Target, coiled-coil domain-containing protein 94 from flowering plants (Mesangiospermae), possibly a single domain: MVRIMLPMSIRCNTCENCMCRGTKFNARKQEIPGETYMGIQIFRFYFKCNRCAAELTMRSDPQTADYIVGPEATRLNAEDEAAHEMIQPLQNLAL

Starting binder, a nanobody of 113 residues: QVQLQESGGGLVQPGGSLRLSCAASGTIARIFIMGWYRQAPGKERELVASIDTGGFTVYAESVEGRFTISRDNVKNTLYLQMNSLKPEDTAMYYCRDEDGGSWGQGTQVTVSS

Backbone model:
Amino acid sequence: MVRIMLPMSIRCNTCENCMCRGTKFNARKQEIPGETYMGIQIFRFYFKCNRCAAELTMRSDPQTADYIVGPEATRLNAEDEAAHEMIQPLQNLAL
Amino acid sequence: QVQLQESGGGLVQPGGSLRLSCAASGTIARIFIMGWYRQAPGKERELVASIDTGGFTVYAESVEGRFTISRDNVKNTLYLQMNSLKPEDTAMYYCRDEDGGSWGQGTQVTVSS
Repeated sequence: MVRIMLPMSIRCNTCENCMCRGTKFNARKQEIPGETYMGIQIFRFYFKCNRCAAELTMRSDPQTADYIVGPEATRLNAEDEAAHEMIQPLQNLAL
Repeated sequence: QVQLQESGGGLVQPGGSLRLSCAASGTIARIFIMGWYRQAPGKERELVASIDTGGFTVYAESVEGRFTISRDNVKNTLYLQMNSLKPEDTAMYYCRDEDGGSWGQGTQVTVSS
């Protein structure tokens, strides 16, 4: 078990809850054997929506130096955050 | 190929603080994820903290709130600020390039009353 801060804002596809960049979660970190990009290890994180407890996933993407959310959630950008959710957590104000 | 060298370990009393440094022989700006690990006698090496180029951090639950990882791409140095140290933090601490899997040689941290 590890503590993570979300590297991006996401919406839970089960309950539509928005979780902002920087939200803290308890997560399980996993190195998946044989899953590499050009010899660079890929890491996966399993955590739960803080509203409905649905399992969410995220993995590192060494090709882009970024992260990819699993199919259980949708990555938001600043435009989507403003347009889609009228209730924004205050920590998004720096966007 | 990046070579890593840890420093800053030592003997400290419980409740004390230490700052570990990991100097790299080349630029760390292209290394997406760097991390600190530790290994106590008789135990497996475990993740303490990691940080990516965007500032995304991961901490072991046992150190969260007490340790802070940071990186300085100008100085090519990874840091671990260790506060409120406990005897169970006693271990050899290693720096790692998580992308390529390279390890430093380690620096000993001993917390004893």

The site lay mostly on the target's β-strands. From CDR1, the binder's Phe32 rested on target Ala65, Asp66 and Tyr67, and Ile33 on target Phe43. CDR2 reached target Tyr67 through Asp52 and followed the target's N-terminal stretch through Phe56, Val58 and Tyr59, while CDR3 touched target Ile40 and Phe43. Numbering is sequential along each chain, not by an antibody scheme.

All structures and binding outcomes here are predictions, with no affinity measurements behind them. Each trial mutated the working design, the best binder up to that point, and was compared with it.

## Trial 1: position 50

Aspartate went in place of Ser50, a CDR2 residue that only grazed target Lys29. Predicted binding went down against the working design, and the mutation was dropped. The variant had no reliable pose. An acid near a lysine looks attractive, but nothing showed that a salt bridge formed.

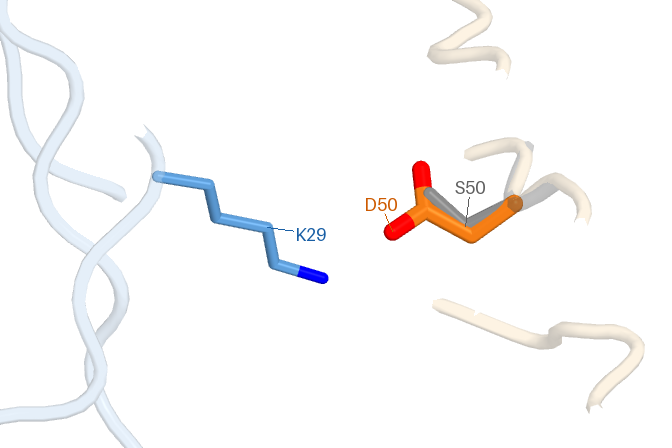
Aspartate in place of Ser50, overlaid on the earlier pose near target Lys29, with the old side chain gray, the new one orange and target residues blue. Dashes in these pictures mark polar contacts in a single prediction; the text goes by what most predictions agree on, which may be fewer bonds.

## Trial 2: position 52

Leucine went in place of Asp52, which packed against target Tyr67 and hydrogen-bonded to it. With this mutation, recognition of the target was expected to deteriorate, so Asp52 stayed. The binder could not be placed with confidence. Leucine may have given up the hydrogen bond without supplying enough packing in return.

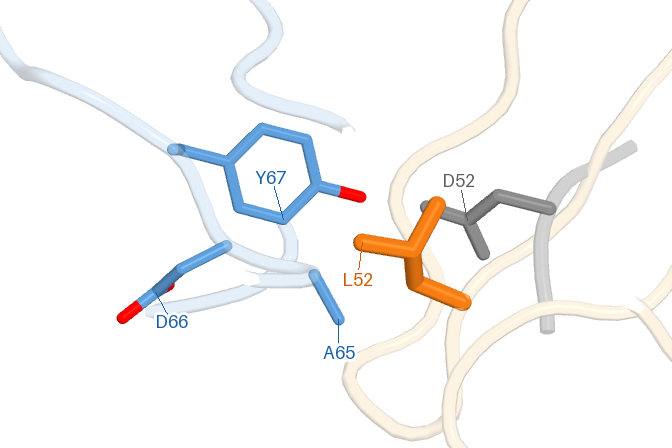
Leucine in place of Asp52, with target Ala65, Asp66 and Tyr67.

## Trial 3: position 32

Isoleucine was put in place of Phe32, the CDR1 ring lying on target Ala65, Asp66 and Tyr67. The mutant was classed as affinity-reducing in the prediction and set aside. Its pose was uncertain, but a smaller, branched side chain probably could not cover the same surface as a flat ring.

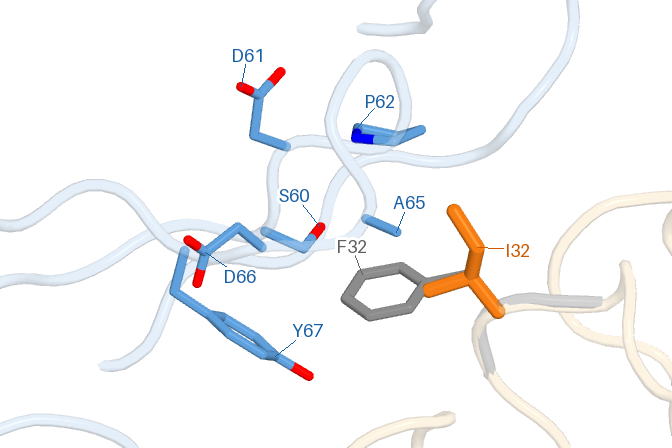
Isoleucine in place of Phe32, overlaid on the earlier pose, with target Ser60, Asp61, Pro62 and Ala65 to Tyr67.

## Trial 4: position 52

Asparagine was tested in place of Asp52, the hydrogen-bond partner of target Tyr67. The computed verdict on binding was unfavorable, and it was not kept. No dependable pose emerged to explain why. The amide preserves aspartate's size, so similar shape was evidently not enough.

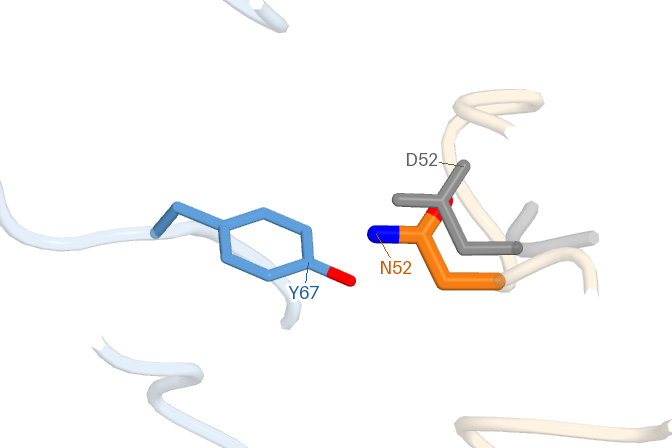
Asparagine in place of Asp52, beside target Tyr67.

## Trial 5: position 32

Tyrosine in place of Phe32 added a hydroxyl to the ring that met target Ala65 to Tyr67. Modelled binding fell below that of the working design, which stood. The complex was poorly defined. Perhaps the hydroxyl lacked room or a polar partner.

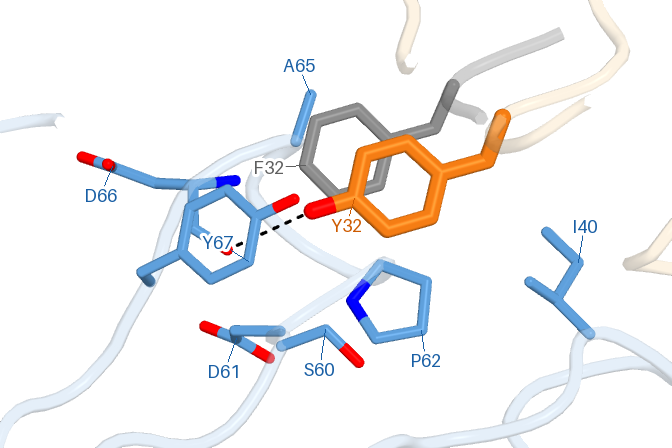
Tyrosine in place of Phe32, with target Ile40, Ser60 to Pro62 and Ala65 to Tyr67.

## Trial 6: positions 32 and 33

Tyrosine in place of Phe32 was combined with tryptophan in place of Ile33. The old residues touched target Ala65 to Tyr67 and Phe43, respectively. Recognition was predicted to worsen, and both mutations were discarded. Again there was no trustworthy pose. The larger neighbor did not rescue the tyrosine, though its own effect could not be separated out.

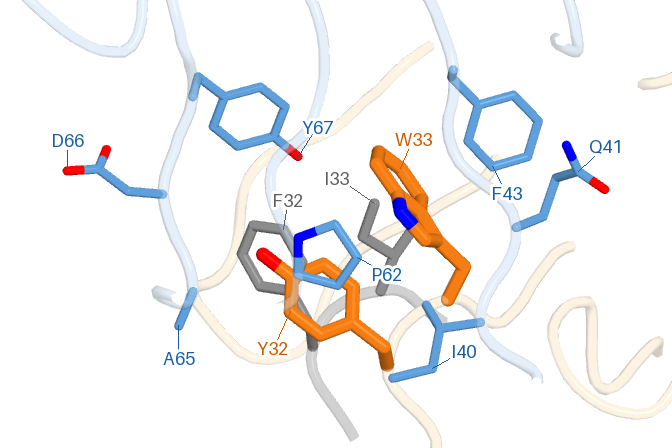
Tyrosine in place of Phe32 and tryptophan in place of Ile33, with target residues including Phe43, Pro62 and Tyr67.

## Trial 7: position 52

Tryptophan went in place of Asp52, whose packing and hydrogen bond both involved target Tyr67. This mutant was predicted to be strongly affinity-enhancing and became the working design.

The hydrogen bond was gone, but the indole packed on target Phe43, Phe45 and Ser60 as well as Tyr67. The binder's Phe32 gained target Ile40 and Ser60 while leaving Asp66, Thr53 gained target Ala65, and Glu98 left target Phe43. A broad ring probably spanned this aromatic patch in a way leucine could not. Removing the charge may have helped, but leucine and asparagine had done that too.

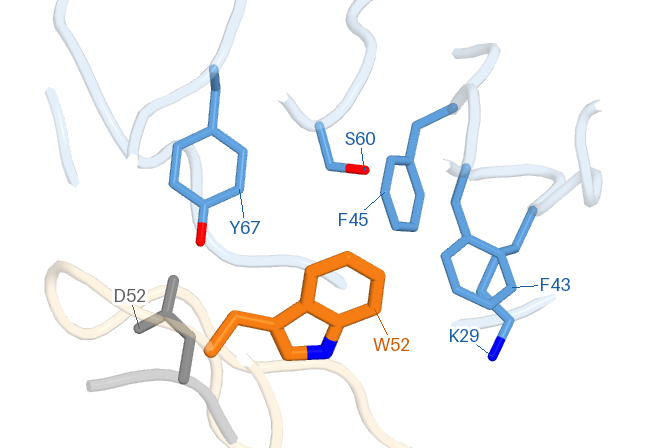
Tryptophan in place of Asp52, with target Lys29, Phe43, Phe45, Ser60 and Tyr67.

## Trial 8: positions 52 and 54

Serine went in place of Trp52, which lay on the target's aromatic patch, and arginine in place of Gly54, which had no steady contact. The pair was judged favorable for predicted binding, and both were carried forward.

Ser52 touched only target Tyr67, while Arg54 hydrogen-bonded to the backbone of target Thr64 and Ala65 and packed on Asp66. The binder's Phe32 traded target Ile40 for Asp66, and Glu98 returned to target Phe43. Thr53 lost its packing on target Ala65 and a backbone hydrogen bond to Tyr67. Arginine is well suited to exposed backbone carbonyls and may have offset the lost ring, but neither mutation was tested alone on this design.

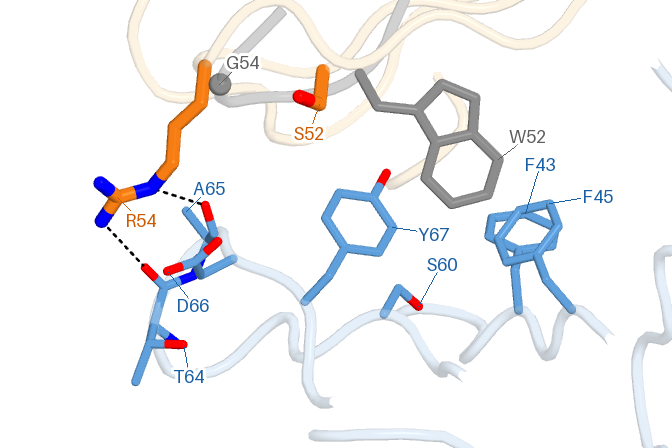
Serine in place of Trp52 and arginine in place of Gly54, with target Phe43, Phe45, Ser60 and Thr64 to Tyr67.

## Trial 9: position 32

Valine went in place of Phe32, which by now touched target Ser60 to Pro62 and Ala65 to Tyr67. Predicted binding dropped far below the working design's, so Phe32 remained. No convincing pose was found. With the isoleucine and tyrosine results, this suggested a niche fitted to a plain phenyl ring.

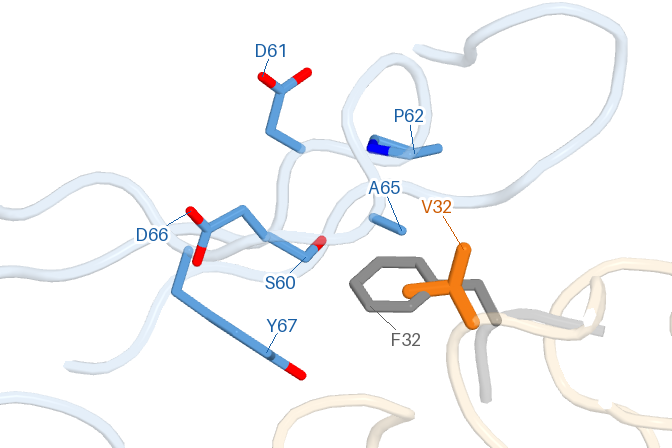
Valine in place of Phe32, with target Ser60 to Pro62 and Ala65 to Tyr67.

## Trial 10: positions 56 and 99

Tyrosine went in place of Phe56, which packed on target Ile4, Met5, Pro7, Phe45, Met58 and Tyr67. Glutamate also went in place of Asp99, a CDR3 residue touching target Ile40. Recognition was expected to deteriorate sharply, and neither was retained. The pose was unreliable, and this pairing alone could not say which seemingly conservative mutation was responsible.

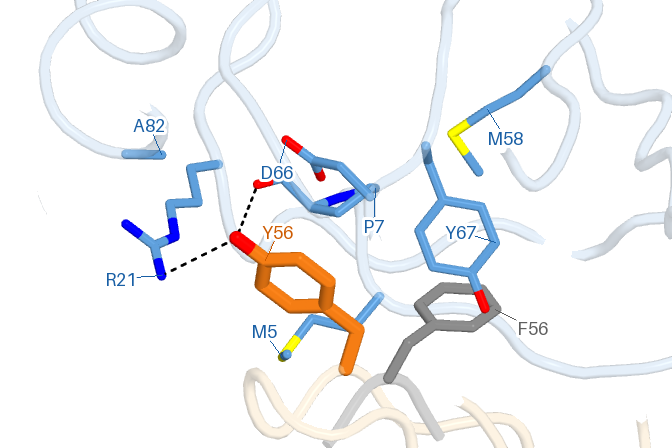
Tyrosine in place of Phe56, with target residues including Met5, Pro7, Met58 and Tyr67.

## Trial 11: position 56

Tyrosine in place of Phe56 was then tried alone, in the same largely hydrophobic pocket. It was classed as strongly affinity-reducing in the prediction and rejected. The binder again lacked a well-defined placement. Burying a hydroxyl among nonpolar groups is costly, which may be the reason. This mutation could account for the previous result, leaving the effect of glutamate at 99 unknown.

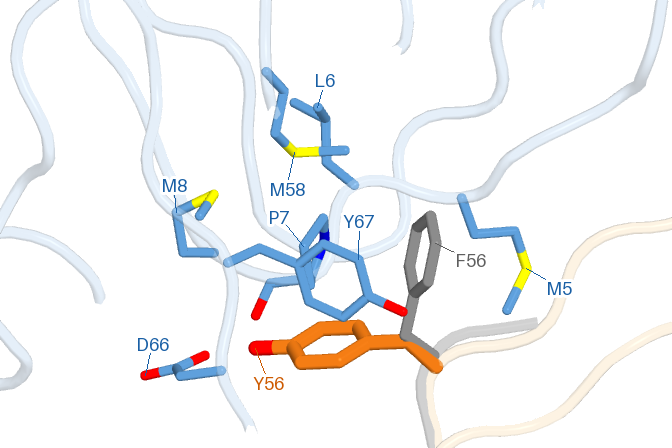
Tyrosine in place of Phe56, overlaid on the earlier pose, with target Met5 to Met8, Met58, Asp66 and Tyr67.

## Trial 12: position 33

Tryptophan was tested by itself in place of Ile33, which leaned on target Phe43. The computed effect on binding was very unfavorable, and Ile33 was kept. With no credible pose to inspect, crowding by the much larger indole was only a plausible guess.

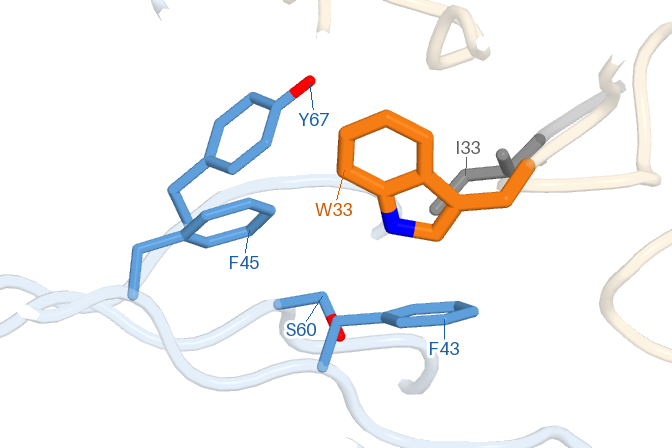
Tryptophan in place of Ile33, with target Phe43, Phe45, Ser60 and Tyr67.

## Trial 13: position 33

Leucine in place of Ile33 changed only the branching of the side chain against target Phe43. Modelled binding went down steeply, and the working design stood. Leu33 still packed on target Phe43, and the only contact lost was between the binder's Phe32 and target Asp66. That hardly explains so large a fall, although isoleucine's particular shape may help seat CDR1.

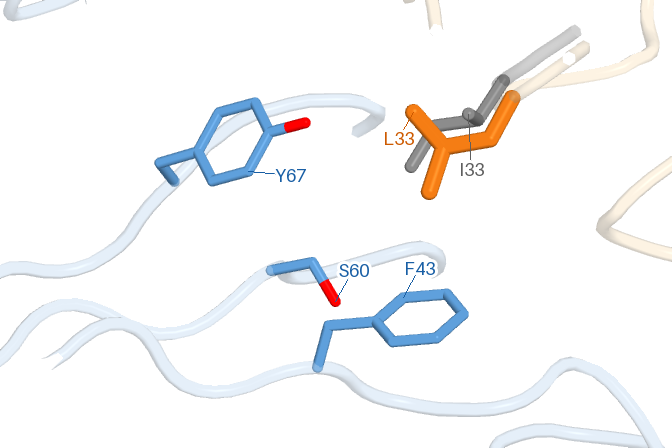
Leucine in place of Ile33, with target Phe43, Ser60 and Tyr67.

## Trial 14: positions 56 and 58

Glutamine went in place of Phe56, in its hydrophobic pocket, and leucine in place of Val58, which touched target Val2, Ile4 and Phe45. Recognition was predicted to suffer badly, so both were dropped. No pose could be trusted. A polar amide at 56 would fit the difficulty seen with tyrosine, but the leucine's share was not isolated.

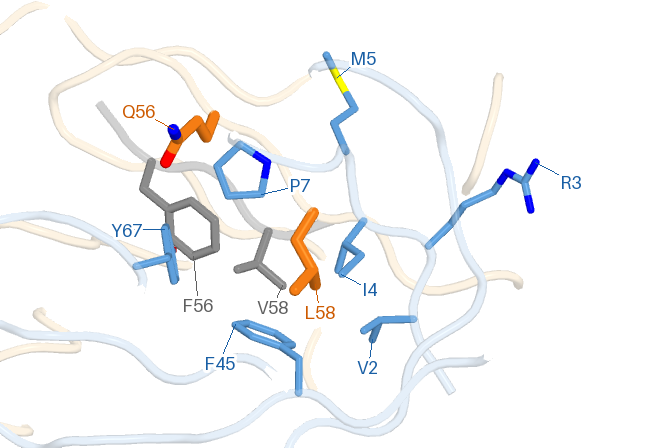
Glutamine in place of Phe56 and leucine in place of Val58, with target Val2 to Met5, Pro7, Phe45 and Tyr67.

## Trial 15: positions 33 and 54

Glutamate went in place of Ile33, on target Phe43, and glycine in place of Arg54, which engaged target Thr64 to Asp66. The double mutant was computed to be strongly affinity-reducing and was not adopted.

Glu33 kept the Phe43 contact and formed a salt bridge with target Lys29, whereas Gly54 made no lasting contact. The new ion pair apparently could not repay the loss of isoleucine, of arginine's hydrogen bonds, or of both.

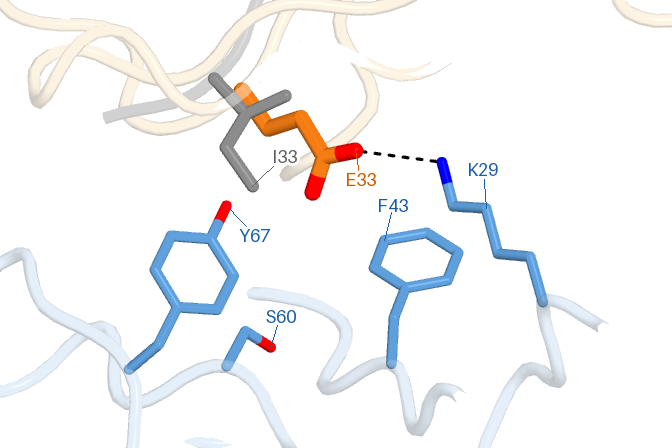
Glutamate in place of Ile33, with target Lys29, Phe43, Ser60 and Tyr67.

## Trial 16: positions 33 and 53

Leucine in place of Ile33, against target Phe43, was paired with lysine in place of Thr53, which just brushed target Ala65. The call on predicted binding was very unfavorable, and neither went forward.

Leu33 held target Phe43 and Lys53 packed on target Ala65, but the binder's Phe32 left target Asp66 and Glu98 left target Phe43. Leucine alone had already fared very poorly, so the lysine could only be said not to have rescued it.

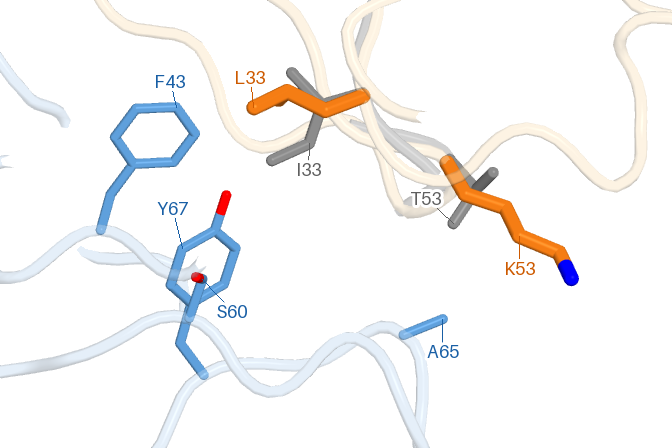
Leucine in place of Ile33 and lysine in place of Thr53, with target Phe43, Ser60, Ala65 and Tyr67.

## Trial 17: position 57

Arginine went in place of Thr57, which lightly touched target Arg3, Ile4 and Met5. Predicted binding was about level with the working design, which kept its threonine. Arg57 made the same glancing contacts, suggesting that this side chain pointed largely away from the interface.

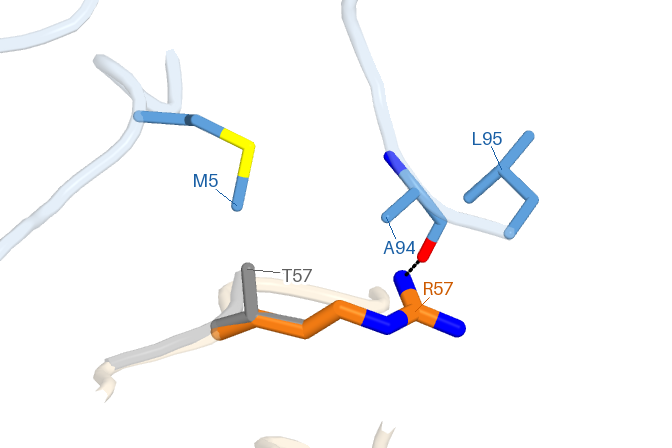
Arginine in place of Thr57, with target Met5, Ala94 and Leu95.

## Trial 18: position 52

Aspartate in place of Ser52, which packed on target Tyr67, restored the starting residue. Recognition was expected to deteriorate greatly, and serine stayed.

Asp52 hydrogen-bonded to target Tyr67, but the binder's Phe32 lost target Ser60 and Pro62, and Ile33 lost target Phe43. The binder's Arg54 also came close to the like-charged target Arg75. The carboxylate seemed to buy its hydrogen bond at the expense of neighboring packing. Serine therefore mattered in this background, and Arg54 alone was not sufficient.

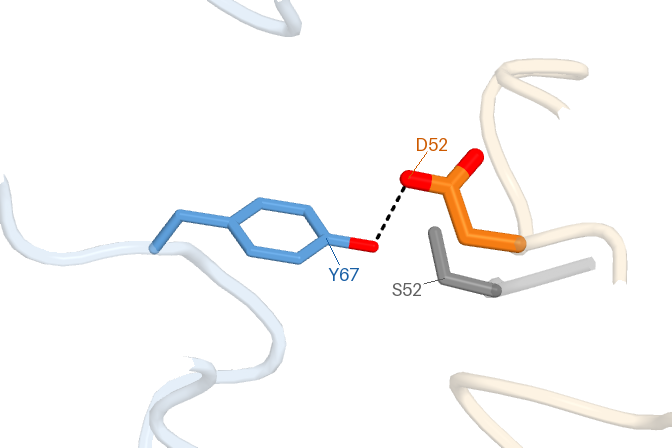
Aspartate in place of Ser52, beside target Tyr67.

## Trial 19: position 59

Tryptophan went in place of Tyr59, whose backbone hydrogen-bonded to that of target Arg3. The mutant was predicted to be affinity-enhancing and became the working design.

Trp59 kept that bond and packed on target Arg3, Ile4, Met5 and Lys24. New backbone hydrogen bonds joined the binder's Thr57 to target Met5 and Asp99 to target Gln41, while framework Glu61 and Glu64 lost their packing on target Met1 and Arg3, respectively. An indole lies well against long arginine and lysine side chains, and it probably steadied CDR2 along the target's N-terminal strand.

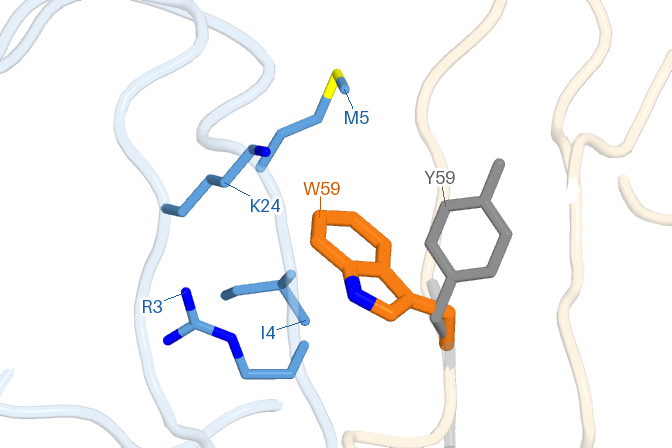
Tryptophan in place of Tyr59, with target Arg3, Ile4, Met5 and Lys24.

## What the predictions favor

The best design overall carried serine in place of Asp52, arginine in place of Gly54 and tryptophan in place of Tyr59. Its modelled interface was confident, and its predicted binding was far better than at the start.

Final binder: QVQLQESGGGLVQPGGSLRLSCAASGTIARIFIMGWYRQAPGKERELVASISTRGFTVWAESVEGRFTISRDNVKNTLYLQMNSLKPEDTAMYYCRDEDGGSWGQGTQVTVSS

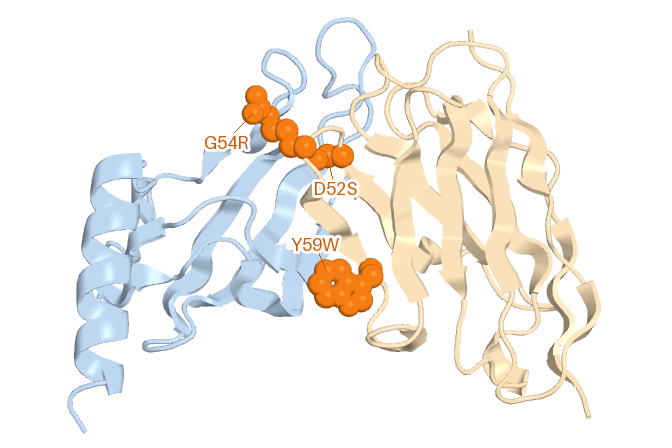
The final complex, with the target pale blue, the binder pale orange and side chains that differ from the start as orange spheres.

The predictions favored a hydrophobic core with closely specified shapes: phenylalanine at binder position 32 against target Ser60, Pro62 and Ala65 to Tyr67, isoleucine at 33 against target Phe43, and phenylalanine at 56 in the pocket around target Met5, Pro7 and Met58. Val58 continued this surface, though it was never varied alone.

Beside that core, they favored either tryptophan at 52 or, better, serine there with arginine at 54 reaching the target backbone at Thr64 and Ala65. The target's N-terminal strand suited backbone pairing through binder positions 57 and 59, with a large aromatic at 59. The final model also had salt bridges, none directly tested, from binder Glu64 to target Arg3 and Lys24, binder Arg96 to target Glu31, and binder Glu98 to target Lys29.

The predictions argued against hydroxyls on the rings at 32 and 56, smaller aliphatics at 32, even modest reshaping at 33, aspartate at 50, and aspartate, asparagine or leucine at 52. On this target, a new hydrogen bond or salt bridge was no guarantee of better predicted binding, and preserving the core packing appeared to matter more.